# Designing a minibinder for Leptolyngbyaceae adenylate cyclase

The target is adenylate cyclase from Leptolyngbyaceae: MAVNWDLLKQLYLKSDRASQFHSLALNLTRVQTLTQNRMDGPIAKHLIRESQFFIEWTVPTLDLETEIDFATDLVDLQRLLGRWKLHWEEYWDNDQKRLAMIEALKPWCDRLQQYSQARSEDITVQAS

The starting minibinder is: MLEFLKFSAEFLEKFMEFIEELEEEDDDDESLKNFLEAIFEFLMALYEELSEEGEDDSGPDFDDEDYEELIRLLKFEMELFEIFLRLKR

Modelled complex:
């Protein structure tokens, strides 16, 4: 099944920042869930690839004067995801390394959810 | 491919020289230094992966999709550095 990455990029960039971070956090949370079943590797690999695209589309749009710490966090996350993708069988086909992905991703899921909530609250206050 | 690896190696050398110049400066922009170091470390990791595949045919056989993904990530990291250079001006 081919993914239309150009359409996905358009939809992603049209959404607000809070939605973008929520979509990324959701993908990472889904990867954590998929670690429970070794047979779900192809789905997890696809979600990691999609997450890497989200990061690639997000970081250039950040205000590097005011958001540079978060940009750094996203670059570090991209590095972690890239390491897993490039050595996929080593990480996914080893039960210990696969299940360790849950703890490796947890801080990132937490940060993205917190940042998404803060951005949504700012928009809601402004609209009211 | 060999041309892209040569370009990437030259880019990494200039990047390291730039980071060394920033470390010599006595300013408080530690967040900026951390950002540049994160980009550099990722660039080095990607370059090493790409170089290992070219030198060692006994290793894993990257399919075309994996190879294109490596190149795309390298280009992305190089673009991030160029964006930063525009901001520093």
């Amino acid at each position: 099944m081919a993914v239309n990455w150009d359409l996905l990029k358009q939809l992603y960039l049209k959404s607000d920042r809070a939605s973008q971070f929520h979509s990324l956090a959701l993908n990472l949370t889904r990867v954590q869930t998929l670690t429970q079943n070794r047979m779900d590797g192809p789905i997890a690999k696809h979600l990691i690839r999609e997450s890497q695209f989200f990061i690639e589309w997000t970081v250039p749009t950040l205000d590097l004067e005011t958001e540079i710490d978060f940009a750094t966090d996203l670059v570090d996350l991209q590095r972690l995801l890239g390491r897993w993708k490039l050595h996929w069988e080593e990480y996914w086909d080893n039960d210990q390394k696969r299940l360790a992905m849950i703890e490796a991703l947890k801080p990132w899921c937490d940060r993205l959810q917190q940042y998404s909530q803060a951005r949504s609250e700012d928009i809601t206050v402004q609209a009211s | 491919m060999l041309e892209f690896l040569k370009f990437s190696a030259e880019f990494l050398e200039k990047f390291m020289e730039f980071i060394e110049e920033l470390e010599e400066e006595d300013d408080d922009d530690e967040s900026l230094k951390n950002f540049l170091e994160a980009i550099f470390e990722f660039l080095m990791a990607l370059y090493e992966e790409l170089s290992e595949e070219g030198e060692d045919d006994s290793g894993p056989d990257f399919d075309d999709e994996d190879y294109e993904e490596l190149i795309r990530l390298l280009k992305f990291e190089m673009e991030l550095f160029e964006i930063f250079l525009r901001l520093k001006r």

Nothing here has been measured in an assay, and every structure and effect on binding is a model's prediction.

## The aromatic side chains

The first mutant makes two edits to the starting binder, our initial reference: F35→Y in helix 2 and F76→N in helix 3. Together they are predicted to impair binding. In the reference, F35 nestles among the target's L64, I68, A71 and T72, while F76 lies against the target's E56 and P60. Both edits add polarity, and asparagine also gives up a large ring. The mutant cannot be placed reliably on the target, so its contacts are unknown.

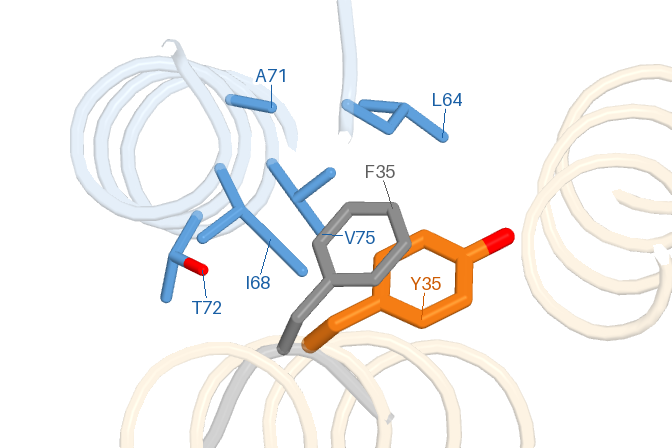
F35→Y, with the mutant overlaid on the reference pose, showing the old side chain in gray, the new one in orange and target residues L64, I68, A71, T72 and V75 in blue. Each close-up shows one of several predicted models, with close polar atoms joined by dashes; the text goes by what most predictions agree on, which may be fewer bonds.

F35→Y on its own is expected to reduce affinity, again leaving the binding position uncertain. Tyrosine differs from phenylalanine by just a hydroxyl, so the largely nonpolar patch around the target's L64, I68 and A71 probably lacks either room or a hydrogen-bond partner for it.

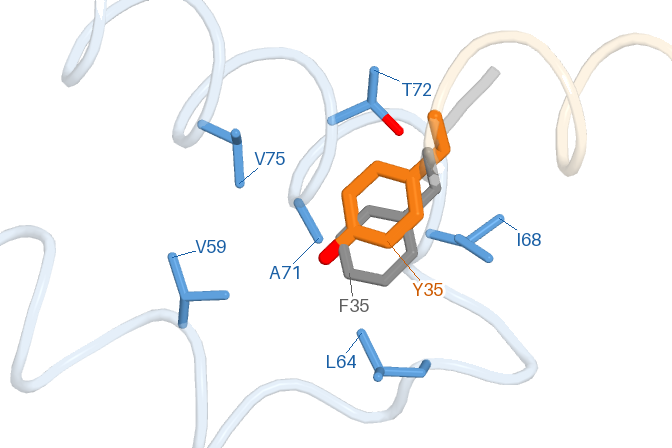
F35→Y overlaid on the reference pose, with target residues V59, L64, I68, A71, T72 and V75.

The single edit F76→R is expected to hurt. Arginine might seem a natural partner for the target's acidic E56, but no dependable complex emerges. A likely reading is that the surface formed by E56 and P60 prefers a broad ring to a flexible, charged chain.

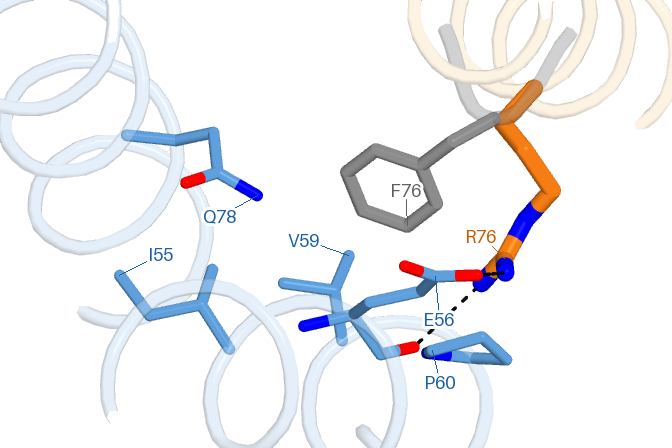
F76→R beside target residues I55, E56, V59, P60 and Q78.

Combining F62→Y, in the loop before helix 3, with L80→P, within that helix, is predicted to impair binding. In the reference, F62 rests on the target's L86 and L80 on its V59; the mutant has no trustworthy placement. Proline is the natural suspect because it interrupts a helix's backbone hydrogen bonds, but neither edit is tested alone.

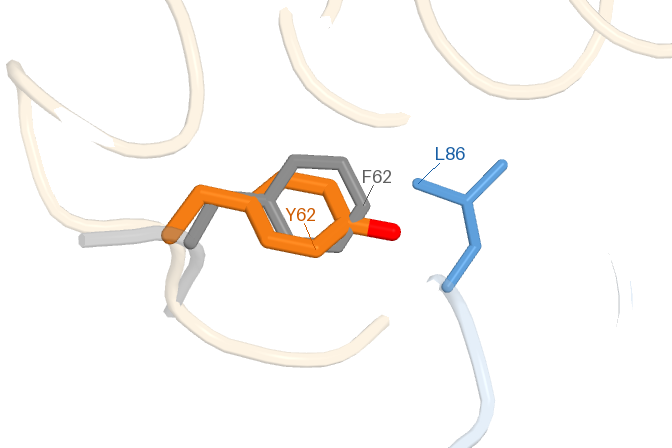
F62→Y overlaid on the reference pose, next to target residue L86.

## The charged stretch of helix 3

R72→L is expected to reduce affinity. The binder's R72 leans on the target's F53 and forms a salt bridge with its E56. Leucine could in principle cover the aromatic ring, but it cannot pair with the acid. Losing that pairing is a plausible cause, though the mutant's position is too uncertain to check.

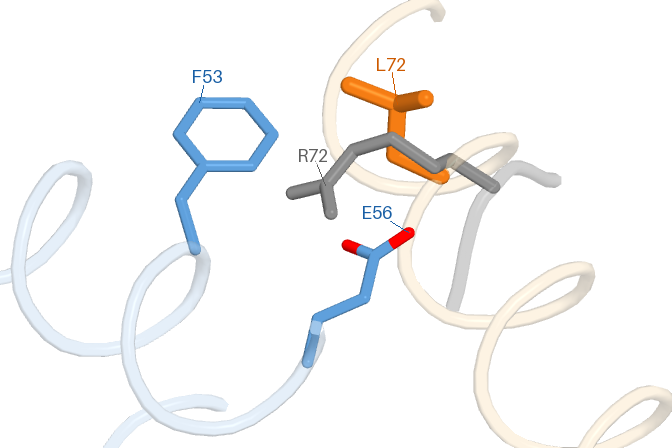
R72→L with target residues F53 and E56.

The next mutant carries K33→Y in helix 2 and E69→D in helix 3, and is predicted to improve binding greatly. Position 33 makes no consistent contact with the target before or after. At binder position 69, glutamate forms a salt bridge with the target's K85. Aspartate, one carbon shorter, keeps that bridge and also lies against the target's R49 and pairs with its charge.

The binder's E65 and D66 gain bridges to K85 too, suggesting that the shorter acid lets the whole acidic cluster fit this basic patch more closely. That would apparently outweigh a new, potentially repulsive approach between the binder's R72 and the target's R49. A contribution from K33→Y cannot be excluded, and both edits pass into the new reference.

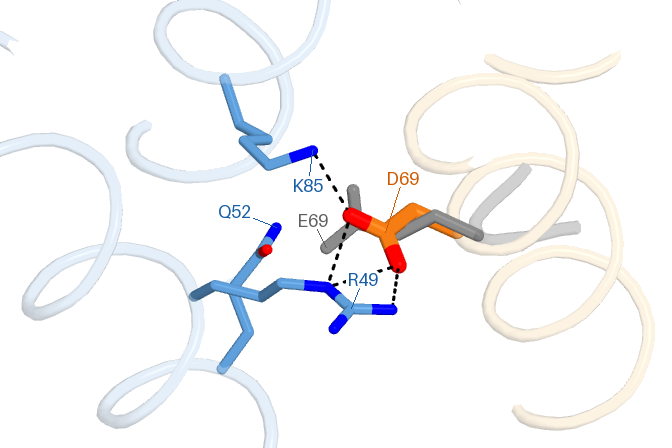
E69→D with target residues R49, Q52 and K85.

## Around the target's L86

Two edits in helix 2, L46→I and E52→K, are together expected to hurt badly. The binder's L46 only grazes the target's L86, and isoleucine loses that touch. Position 52 has no stable contact with either side chain. Elsewhere, the bridge from the binder's E65 to the target's K85 disappears.

These small changes do not fully explain so large an effect. Isoleucine branches close to the backbone and may fit the binder's fold less well, while the charge reversal may weaken attraction to the target's basic patch.

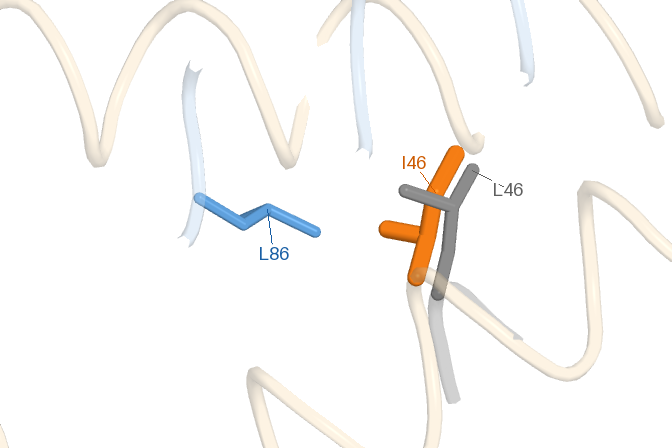
L46→I near target residue L86.

In helix 3, L70→M is expected to enhance affinity. Both side chains sit against the target's L86, and the new contacts arise elsewhere: the binder's D66 now touches L86 as well, and its F76 reaches the target's V59. Unbranched, flexible methionine may let the helix settle more snugly while preserving the hydrophobic contact. This mutant becomes the reference.

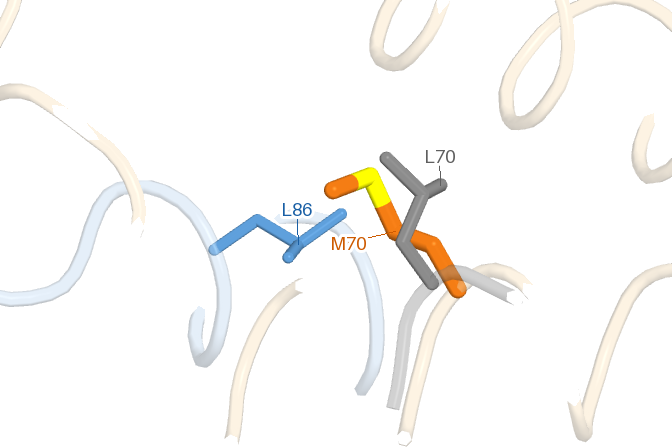
L70→M beside target residue L86.

## Along the faces of helices 2 and 3

A45→E in helix 2, paired with F76→W in helix 3, is predicted to leave binding about the same. Where alanine has no lasting contact, glutamate forms salt bridges with the target's R79 and R83. Tryptophan keeps the old ring's contacts with the target's E56, V59 and Q78, trades P60 for I55, and hydrogen bonds to the backbone of E56.

The binder's L80 and I83 take over contact with P60, but its I39 leaves the target's V75 and its E77 loses a hydrogen bond to the target's Q78. Gains and losses may simply balance, and neither edit is kept.

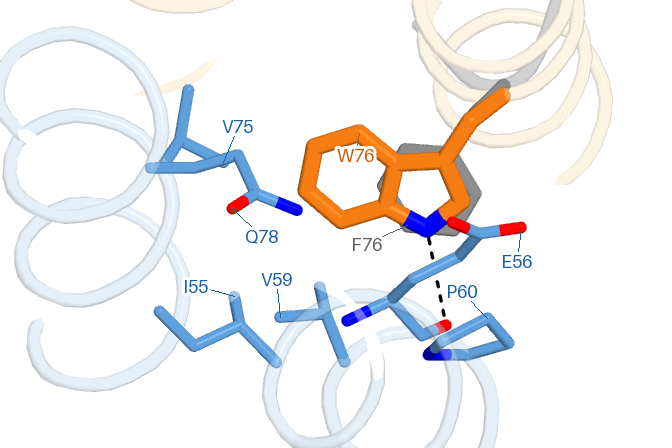
F76→W among target residues I55, E56, V59, P60, V75 and Q78.

L73→Y, in helix 3, is expected to reduce affinity sharply. In the current reference, this leucine lies against the target's E56. With tyrosine there, no convincing bound arrangement is found, which suggests that the longer, rigid side chain is hard to accommodate in the middle of the interface.

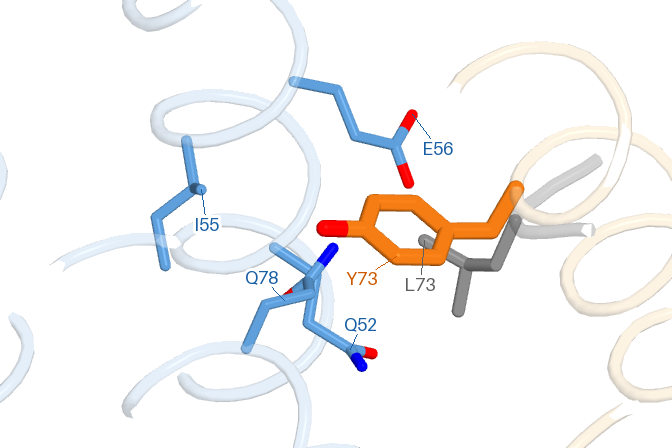
L73→Y with target residues Q52, I55, E56 and Q78.

Another mutant combines L2→E, in helix 1, with L73→Y, and is predicted to impair binding severely. Position 2 has no regular partner on the target in either form. Y73 touches the target's Q78 instead of E56, and helix 2 rearranges its contacts: the binder's F35 swaps the target's L64 for V75, and its F42 swaps Q78 for G82. The ring may be forcing the binder to sit differently.

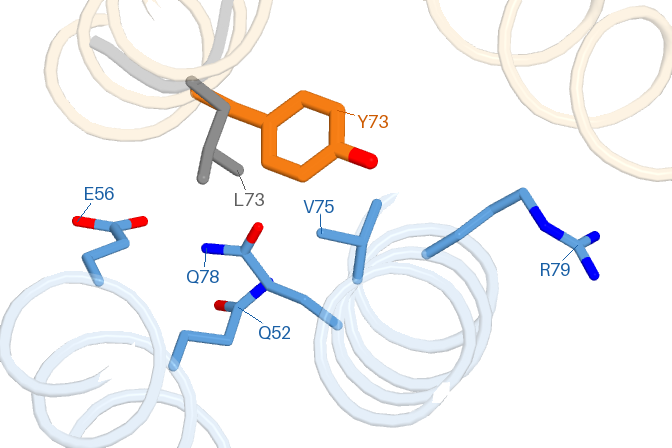
L73→Y with target residues Q52, E56, V75, Q78 and R79.

D66→S and F84→L, both in helix 3, are jointly expected to hurt a great deal. The binder's D66 pairs with the target's K85 and rests against L86, whereas neutral serine only brushes them. The hydrogen bond from binder E77 to target Q78 also goes. Weakening the acidic cluster is a plausible cause. However, although position 84 makes no sustained target contact either way, shrinking it could disturb the binder's own core.

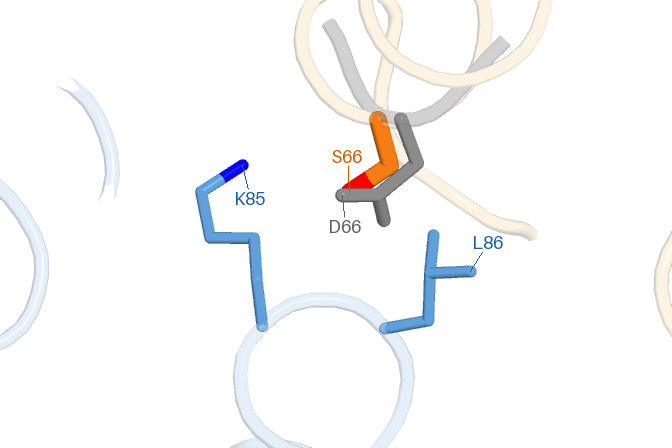
D66→S beside target residues K85 and L86.

Putting L73→Y together with L87→A, near the end of helix 3, is expected to reduce affinity substantially. Here the tyrosine leaves the target's E56, hydrogen bonds to its Q52 and touches its G82. Alanine loses the leucine's contact with the target's L64, and the binder's E41 ends up near the like-charged target residue D76. Since L73→Y alone already carries a large predicted penalty, the cost of L87→A is unclear.

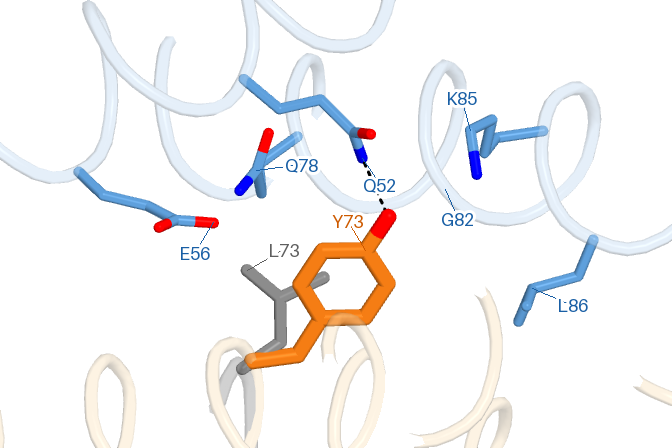
L73→Y with target residues Q52, E56, Q78, G82, K85 and L86.

A45→E by itself is expected to leave affinity essentially unchanged. Unlike alanine, the glutamate again lies along the target's R79 and pairs with R79 and R83. Salt bridges at an exposed edge often barely repay the cost of displacing water and fixing flexible side chains, which may be the case here. The reference keeps its alanine.

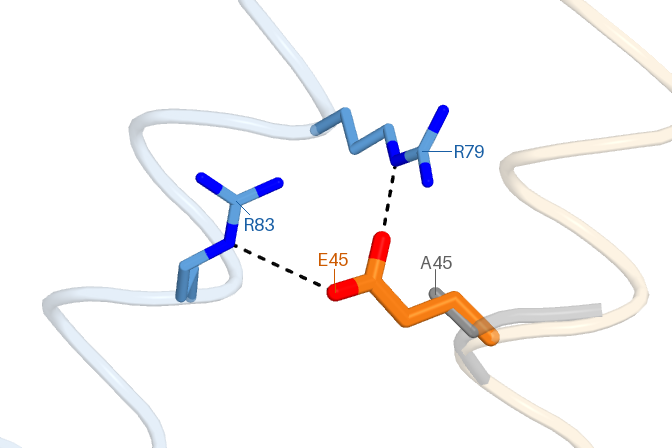
A45→E with target residues R79 and R83.

E41→P, in helix 2, is predicted to impair binding strongly. The glutamate rests against the target's R79, and proline does not. Although some contacts form elsewhere, the start of the helix loosens: the binder's S31 loses its hydrogen bond to the target's D69, and its F35 parts from the target's L64 and I68. Losses so far from the edit are consistent with proline distorting the helix.

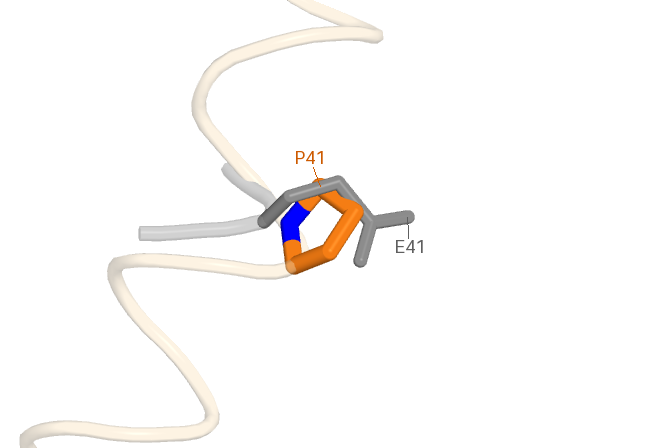
E41→P, with the reference binder overlaid on the mutant's pose and no target residue near enough to draw.

The loop edit F62→W, together with L73→F in helix 3, is expected to hurt severely. The original side chains touch the target's L86 and E56, respectively, and the mutant cannot be positioned with any certainty. Either larger side chain could be responsible. Still, the result fits the tyrosine mutants in suggesting that position 73 tolerates rings poorly.

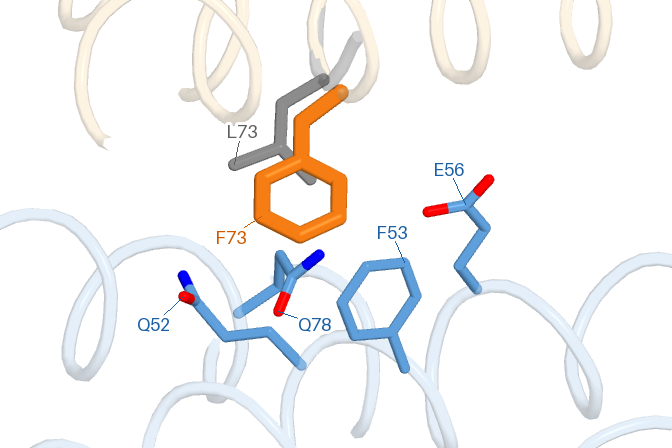
L73→F with target residues Q52, F53, E56 and Q78.

## The whole interface

The best design carries K33→Y, E69→D and L70→M. It is predicted to bind far better than the starting binder, and its interface is modelled with confidence.

Its sequence is: MLEFLKFSAEFLEKFMEFIEELEEEDDDDESLYNFLEAIFEFLMALYEELSEEGEDDSGPDFDDEDYEDMIRLLKFEMELFEIFLRLKR

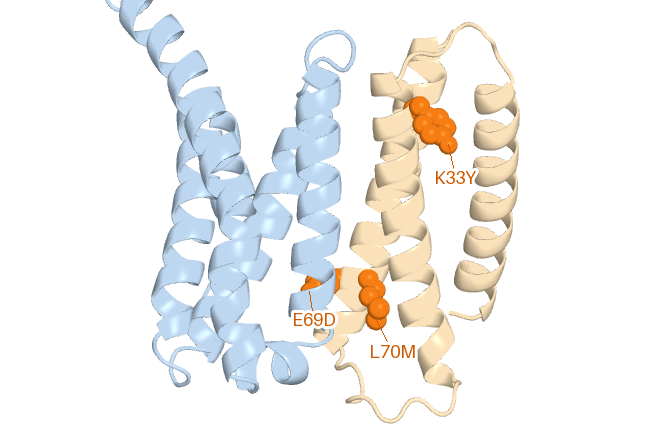
The final complex, with the target in pale blue, the binder in pale orange and the side chains that differ from the start as orange spheres.

The predictions favor a binder that combines a close-fitting hydrophobic face with an acidic cluster. On binder helix 2, L32, F35, A38, I39 and F42 cover the target's surface from L64 through I68 and V75 to R79, and position 35 prefers phenylalanine to tyrosine. The binder's F62 and M70 cover the target's L86, with methionine favored over leucine at 70.

On helix 3, the binder's E65, D66 and D69 supply negative charge to the target's R49 and K85, while its R72 supplies positive charge to the target's E56. Binder position 73 does best with leucine among the residues tried. Position 76 appears to need an aromatic ring against the target's E56 and V59, and the binder's L80 and L87 extend the nonpolar face to the target's V59 and L64.

The predictions argue against tyrosine at binder position 73, and possibly any ring there, as well as proline within the contacting helices and polar replacements for the ring at 76. They also favor leaving the charges at 66 and 72 in place. Extra salt bridges to the target's R79 and R83 bring no predicted gain, so negative charge appears better spent opposite R49 and K85.